# Changing a minibinder against a Nonlabens protein

A tryptophan on a loop marks this site, offering its broad ring amid basic side chains and small nonpolar patches. It belongs to the target, an NADH:ubiquinone oxidoreductase intermediate-associated protein 30 domain-containing protein from Nonlabens. The binder is a helical miniprotein of 84 residues. Every structure and binding outcome here is computed, not measured.

Target sequence: MKKAITLIPTEITFGIHQYRYRWLPLDDKVTGGESTSKLELHHNRITYSGIIKNINNSAWSCMRSNKINQDLSTHTLVEIKLKTDGRPYAFEMEYNEGWQNEKLSFMIHTLPYRWTTVQLPIAEFKHMKFRQILDKELEKNVLSHILRYSFHVAEEITGPFQLEVEYIKFL

Starting binder: SVKRVRRAMRRLFGVLDKGLREIINKVKNAELRGRARTLLRRLLAAHAAGDNDEIINVLMDAQDLAEEVEDEDPSMDLDYILAQ

Computed backbone of the complex, before any changes:
């Protein structure tokens, strides 16, 4: 009998029964900036909001998951249901230890203030380091060792921001 | 400015030094205490070397540890580590 593979859940939701994923803000105050953010967990979504300030050449904020050690090598698509304020947001997947190491990134653009389901082909994610896209091919061994997920507020646009996420699904 | 970054690193060092020592002194789980000791050694070495990137790496690992500590003992208040 072929055993059904017990896959690590390939859907991230928000609510009282989803405790595998915990999300924390990380703001540019760790590099001398003054941006602020907060995360608010609701029954079926998370709200990530704050204020971006450009101080000391720092103008960024992110929300990051705990370490998850996920194998995504058999998946081809990331589907996210979200509502933005019209800013671009990057969805990112870390695969190295170290906060400045390269990661996979996909910039999301939507119309503001409406729930939208976006599809991000995994093959179209770009390797990024120090906010620069690297000219590298995405290999399956990278996808087999995903360590964290994050959303980043696109830099260089100051002022209030708000992102709401209902789910992230890997297909 | 250099002055702002230096102040940020001094603040982070203080938060981490206090938080990791609190975990070492109060947490019952020996594995979690061991991880905190390892992070404290990394923190002290990074501080002595002026290695700001490593201090931030320690922060991220300490946040993961703090979440696990709070999961085992909800009376531990480690928000000052988690809210960075």
């Amino acid at each position: 009998m072929k055993k059904a593979i017990t896959l690590i859940p390939t859907e991230i939701t928000f609510g009282i029964h989803q405790y595998r994923y915990r999300w924390l803000p990380l703001d540019d105050k760790v590099t001398g900036g003054e941006s602020t953010s907060k995360l608010e967990l609701h029954h079926n979504r998370i709200t990530y909001s704050g204020i971006i300030k450009n101080i000391n050449n720092s103008a960024w904020s992110c929300m990051r998951s705990n370490k998850i050690n996920q194998d995504l090598s058999t998946h081809t698509l990331v589907e996210i249901k979200l509502k933005t304020d019209g800013r671009p947001y990057a969805f990112e997947m870390e695969y190295n230890e170290g906060w400045q190491n390269e990661k996979l990134s996909f910039m999301i653009h939507t119309l503001p203030y409406r729930w939208t389901t976006v599809q991000l082909p995994i093959a179209e994610f770009k390797h990024m380091k120090f906010r620069q896209i690297l000219d590298k091919e995405l290999e399956k061994n990278v996808l087999s060792h995903i360590l964290r997920y994050s959303f980043h507020v696109a830099e260089e646009i100051t002022g209030p921001f708000q992102l709401e996420v209902e789910y992230i699904k890997f297909l | 400015s250099v002055k702002r970054v230096r102040r940020a690193m001094r603040r982070l060092f203080g938060v981490l030094d206090k938080g990791l020592r609190e975990i070492i002194n109060k947490v019952k789980n020996a594995e979690l205490r061991g991880r905190a000791r390892t992070l404290l050694r990394r923190l002290l070495a990074a501080h002595a070397a002026g290695d700001n990137d490593e201090i931030i790496n320690v922060l991220m690992d300490a946040q993961d540890l703090a979440e696990e500590v709070e999961d085992e003992d909800p009376s531990m208040d480690l928000d000052y580590i988690l809210a960075q």

In the starting model, the binder's first helix lies by target V30, E34 and N56, while its third runs from target W99 past R148 to R22. Each mutant is made from the parent sequence, meaning the best design so far, and compared with it.

## Mutant 1: R4F and Q84W

Binder R4, in helix 1, forms a salt bridge with target E34, hydrogen-bonds to the G32 backbone and rests against I55 and N56. The binder's terminal Q84 only grazes the target around K29.

Predicted affinity is lower, and both changes are dropped. The mutant cannot be placed reliably on the target. Phenylalanine lacks arginine's charge and hydrogen-bond donors, a plausible cost, though the bulky W84 may contribute.

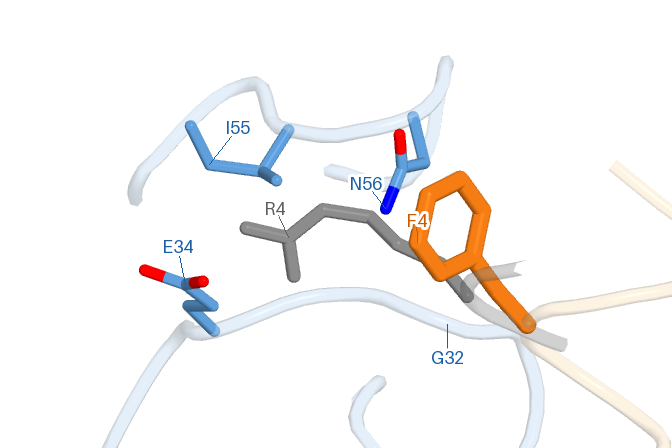
R4F beside target G32, E34, I55 and N56, with the old side chain gray, the new one orange and target residues blue. Dashes in these pictures mark polar contacts in a single prediction; the text goes by what most predictions agree on, which may be fewer bonds.

## Mutant 2: L12F

Binder L12, further along helix 1, makes a nonpolar contact with target V30. With phenylalanine there, computed binding goes down sharply, so leucine stays. No dependable binding arrangement emerges; the rigid ring may fit poorly beside this small valine.

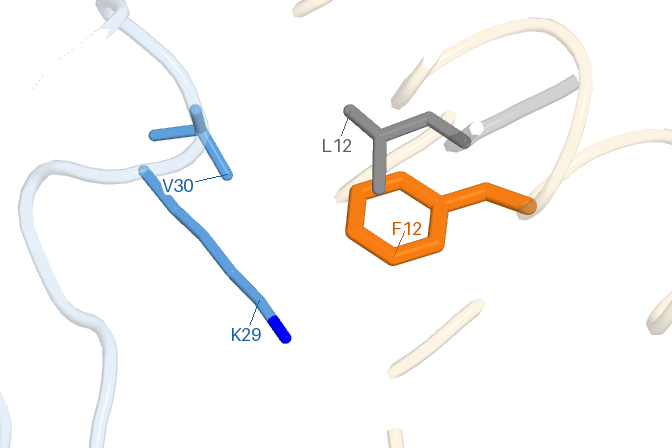
L12F with target K29 and V30.

## Mutant 3: M60I

In helix 3, binder M60 lies against target R64 and W99. The isoleucine mutant has much lower predicted affinity and is set aside, its position on the target uncertain. Both residues are hydrophobic, which suggests that shape matters: flexible methionine can probably reach where a shorter, branched side chain cannot.

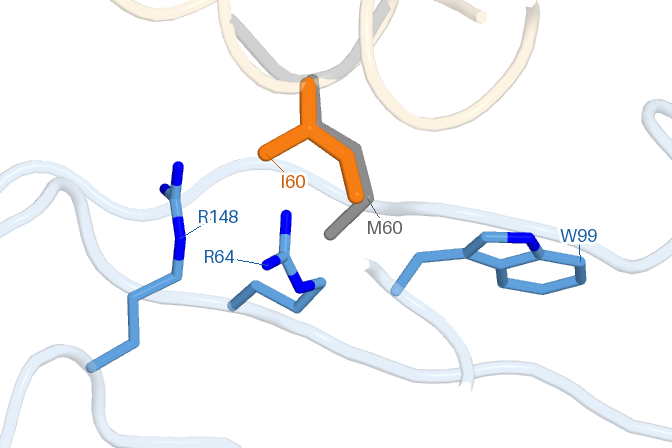
M60I laid onto the parent's pose, near target R64, W99 and R148.

## Mutant 4: R11H and D64S

Binder R11, in helix 1, sits near the like charge of target K29, while binder D64, in helix 3, pairs with target R148.

Computed binding falls a long way, leaving the parent sequence unchanged. The modelled complex is unreliable. Losing the D64 salt bridge could outweigh any relief of repulsion near K29, but neither change is tested alone.

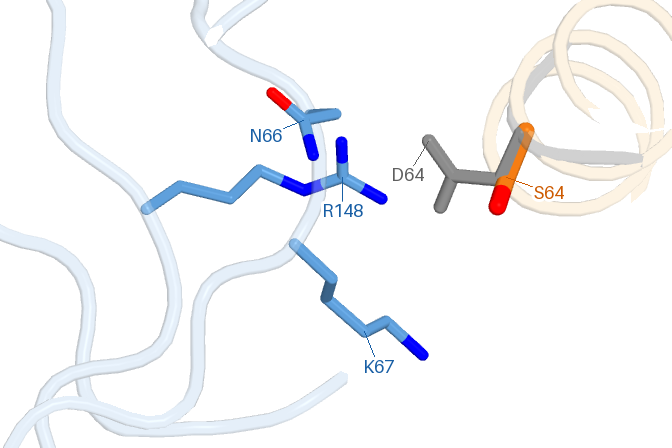
D64S overlaid on the parent's pose, with target N66, K67 and R148.

## Mutant 5: A66V and E70M

Binder A66 and E70 lie late in helix 3, and neither touches the target consistently. Predicted affinity is higher, and both changes enter the parent sequence.

The new residues make no lasting target contact either, so direct contacts do not explain the gain. Elsewhere, binder R4, V5 and M9 settle against target E34, T31 and V30 respectively, while binder L12 and A83 lose their contacts. The binder may be seated a little differently.

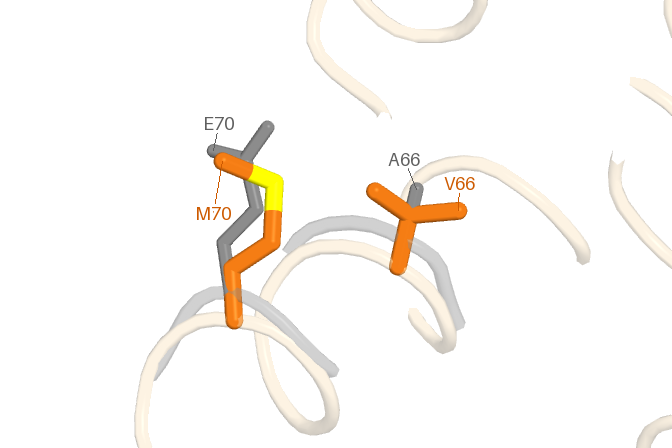
A66V and E70M, with no target residue close enough to draw.

## Mutant 6: E67P

Binder E67, in helix 3, lies along target R22 and forms a salt bridge with it. Proline sends computed binding up substantially and is carried forward.

P67 still rests against R22, without the charge pair. Binder D53 and N57 now reach target Q100, and binder L12 regains target V30, as binder V5, M9 and I56 lose contacts around V30 and T31. Proline often bends helices, so it may reposition this one favorably; a nonpolar surface may also suit the arginine's hydrocarbon stem.

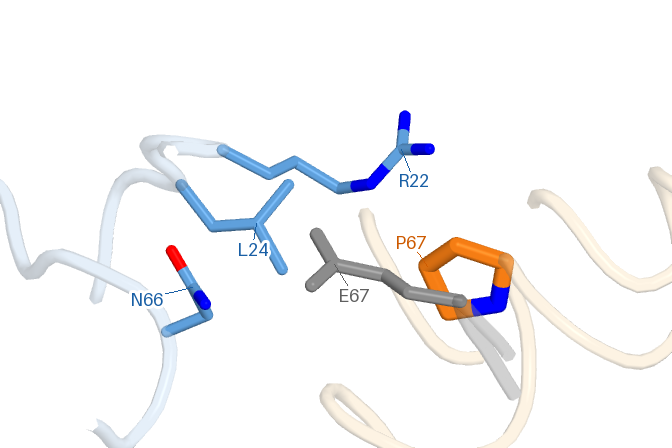
E67P among target R22, L24 and N66.

## Mutant 7: R4K and L12I

Binder R4 engages target G32, E34, I55 and N56, and binder L12 meets target V30. These conservative changes give lower predicted affinity and are not kept.

K4 retains only the E34 salt bridge, I12 scarcely reaches V30, and binder S1 and N57 lose their hydrogen bonds to target N56 and Q100. A looser fit along helix 1 is a possible cause, although this pair cannot show which change is responsible.

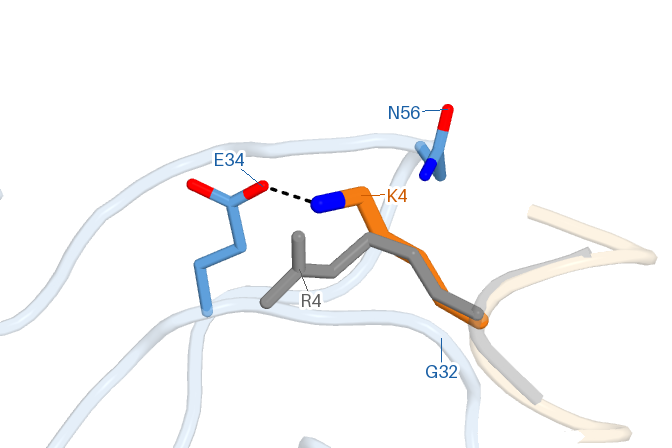
R4K near target G32, E34 and N56, with the old binder laid onto the new pose.

## Mutant 8: L59Q and P67A

In helix 3, binder L59 brushes target L26 and V30, and binder P67 leans on target R22. Computed binding goes down steeply, and the parent sequence stands.

Q59 and A67 keep much the same contacts, so these alone do not explain the drop. Helix 3 even gains some, while binder R4 lets go of target G32 and N56. A polar amide beside nonpolar residues, or the loss of proline's geometry, could be responsible.

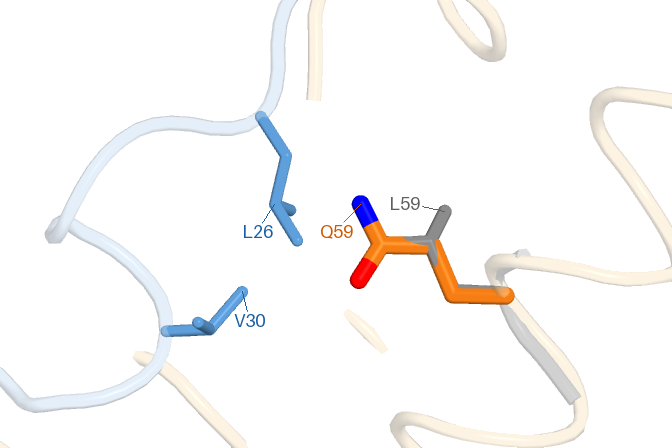
L59Q next to target L26 and V30.

## Mutant 9: V5D and P67K

Binder V5 lightly touches target T31 and N56, and binder P67 contacts target R22. Predicted affinity is far lower with the charged replacements, and neither is retained.

K67 of the binder meets target L24 instead of R22, perhaps repelled by the arginine. D5 still grazes T31, but binder R4 loses its salt bridge to target E34, possibly because the neighboring acid competes for it. Either effect could matter.

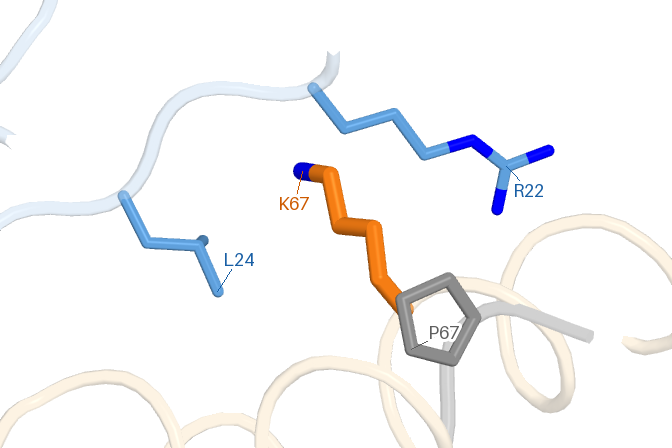
P67K with target R22 and L24.

## Mutant 10: N57Y

Binder N57, in helix 3, fits against target G98 and hydrogen-bonds to Q100 and the W99 backbone. Tyrosine brings computed binding down heavily and is discarded. The prediction offers no trustworthy placement. A small amide probably suits this close approach to the loop, where a large ring could not reproduce its hydrogen bonds.

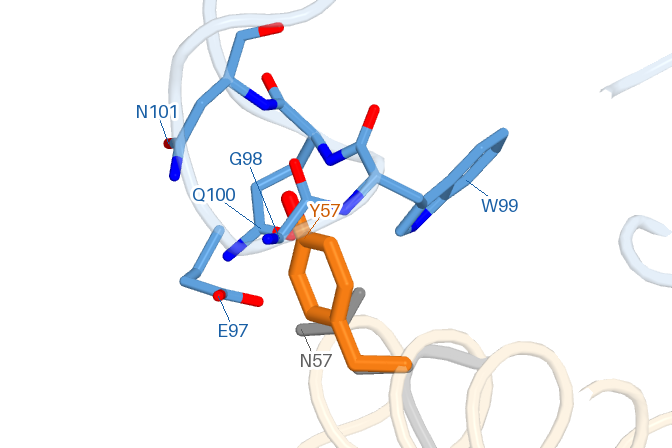
N57Y laid onto the parent's pose, beside target E97, G98, W99, Q100 and N101.

## Mutant 11: L12P

Binder L12 sits against target V30 in the parent sequence. The change leaves predicted affinity much lower, so leucine again stays.

P12 has no persistent target contact, and binder S1 and R4 lose their polar links to target N56, G32 and E34. Proline lacks a backbone hydrogen-bond donor and likely distorts helix 1, which would explain losses so far from the change.

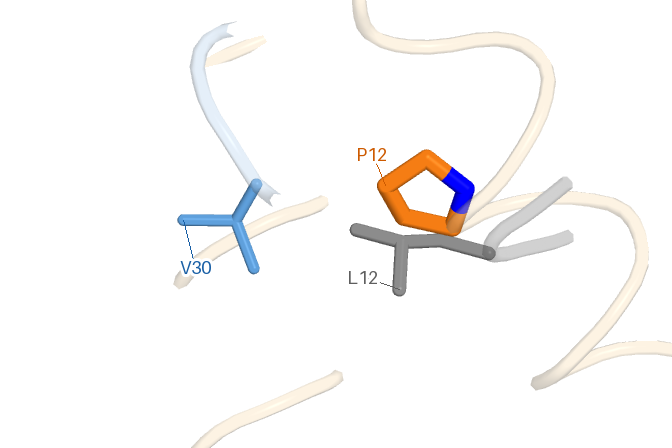
L12P beside target V30.

## Mutant 12: P67F and Y80F

Binder P67 touches target R22, whereas binder Y80, in helix 4, has no regular partner on the target. Computed binding goes up, and this mutant becomes the parent sequence.

F67 spans target R22 and L24, while F80 still lacks a steady contact. Binder V5 and M9 return to target T31 and V30 as binder L12 withdraws, and the hydrogen bond to target Q100 passes from binder N57 to D53. An aromatic face suits both arginine and leucine, making F67 a plausible contributor, but its effect is not separated from Y80F.

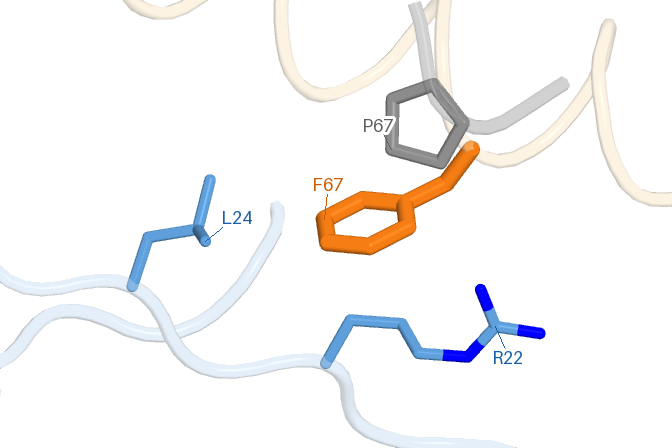
P67F alongside target R22 and L24.

## Mutant 13: I56W and M60V

Binder I56 contacts target V30 and W99, and binder M60, a helical turn away, contacts target R64 and W99. Predicted affinity is markedly lower, and the pair is dropped.

How the mutant would dock is unclear. Valine may share the shortcomings of isoleucine at position 60, and tryptophan at 56 may crowd the target's own ring.

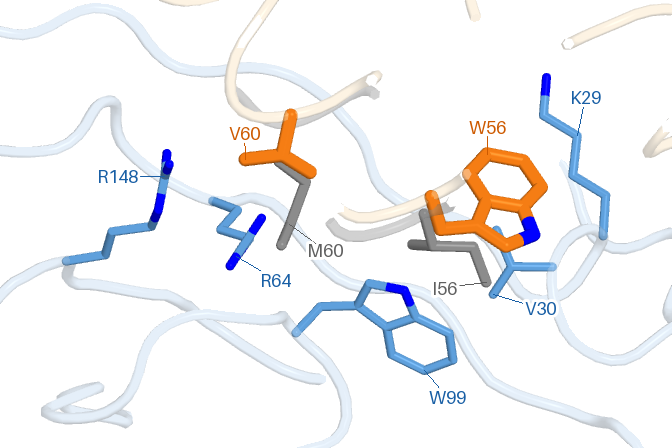
M60V and I56W with target K29, V30, R64, W99 and R148.

## Mutant 14: F67E and L82W

Binder F67 covers target R22 and L24, and binder L82 reaches the same leucine from helix 4. A large fall in computed binding follows, so the parent sequence holds.

No convincing complex is predicted. The result agrees with glutamate's earlier showing against proline at 67, although an oversized W82 could also disturb the L24 patch.

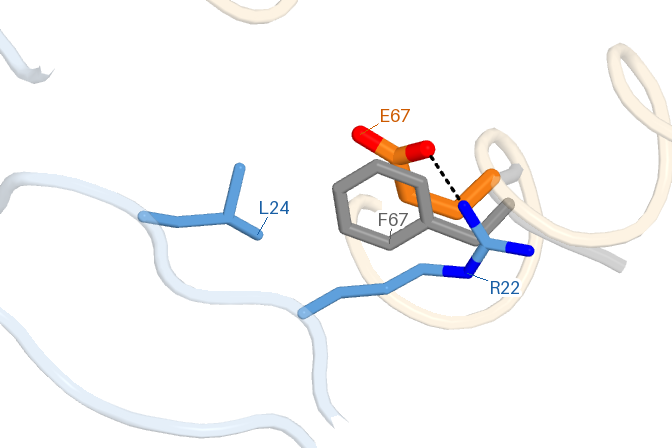
F67E near target R22 and L24.

## Mutant 15: R4K

Binder R4 now lies against target G32 and N56 and pairs with E34. With lysine, predicted affinity is essentially unchanged, and the parent sequence keeps arginine.

K4 preserves the salt bridge but not the other contacts, and binder S1 loses its hydrogen bond to target N56. Positive charge therefore seems to be the main need here. This casts suspicion on L12I in mutant 7, though that mutant has a different parent.

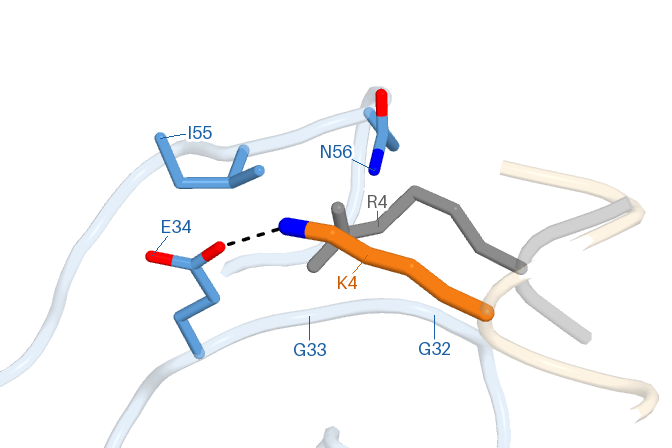
R4K among target G32, G33, E34, I55 and N56.

## Mutant 16: D53N and L82E

Binder D53, early in helix 3, hydrogen-bonds to target W99 and Q100, while binder L82 rests on target L24. Computed binding goes down greatly, and neither change is adopted.

N53 keeps only the bond to Q100, and E82 remains against L24. Binder M60 gains contact with target L26, but binder D61 loses its salt bridge to target K67. The missing polar links and a charge placed against leucine are both plausible costs.

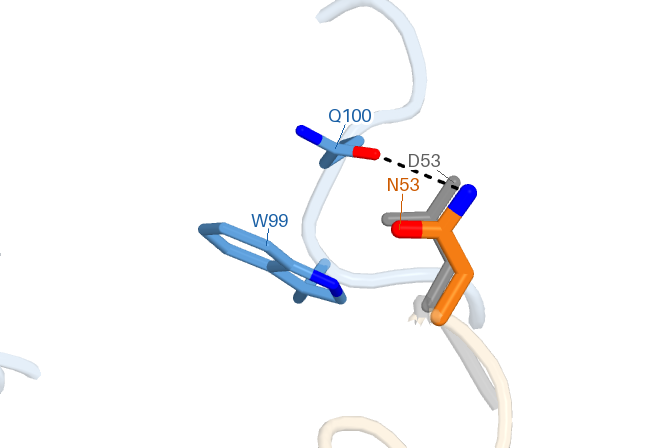
D53N with target W99 and Q100.

## What this target wants from a binder

The best design is mutant 12, which differs from the start by A66V, E67F, E70M and Y80F and has far higher predicted affinity.

Final binder: SVKRVRRAMRRLFGVLDKGLREIINKVKNAELRGRARTLLRRLLAAHAAGDNDEIINVLMDAQDLVFEVMDEDPSMDLDFILAQ

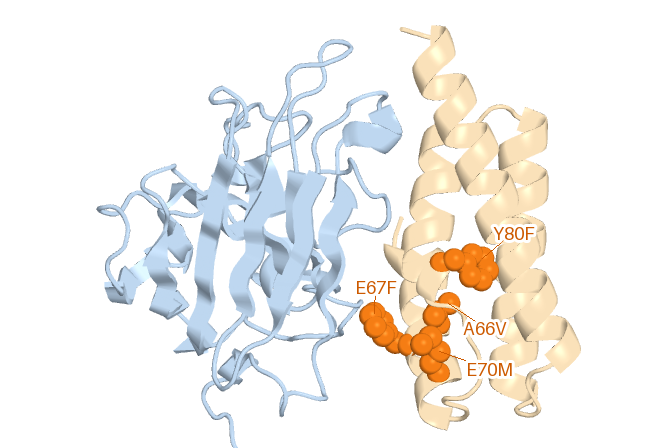
The whole final complex, with the target pale blue, the binder pale orange and side chains that differ from the start as orange spheres.

The predictions favor an interface carried mainly by helix 3. Around target W99, they favor small hydrogen-bonding residues at binder positions 53 and 57, an aliphatic residue at 56 and flexible methionine at 60. Of these, N57 and M60 have the support of single changes. Acidic binder D61, D64 and D71 complement target K67, R148 and R22. At binder position 67, proline or phenylalanine is preferred to glutamate despite its salt bridge, and binder F67 and L82 share the nonpolar patch at target L24.

On helix 1, the models favor arginine or lysine at position 4, facing target E34, nonpolar V5 and M9 by target T31 and V30, and leucine at 12. They argue against phenylalanine or proline at 12, a large ring at 57 and short branched side chains at 60. With less certainty, because the evidence comes from paired changes, they also disfavor acids at 5 and 82, a polar residue at 59, lysine at 67, tryptophan at 56 or 82, and removal of the charge at 53 or 64.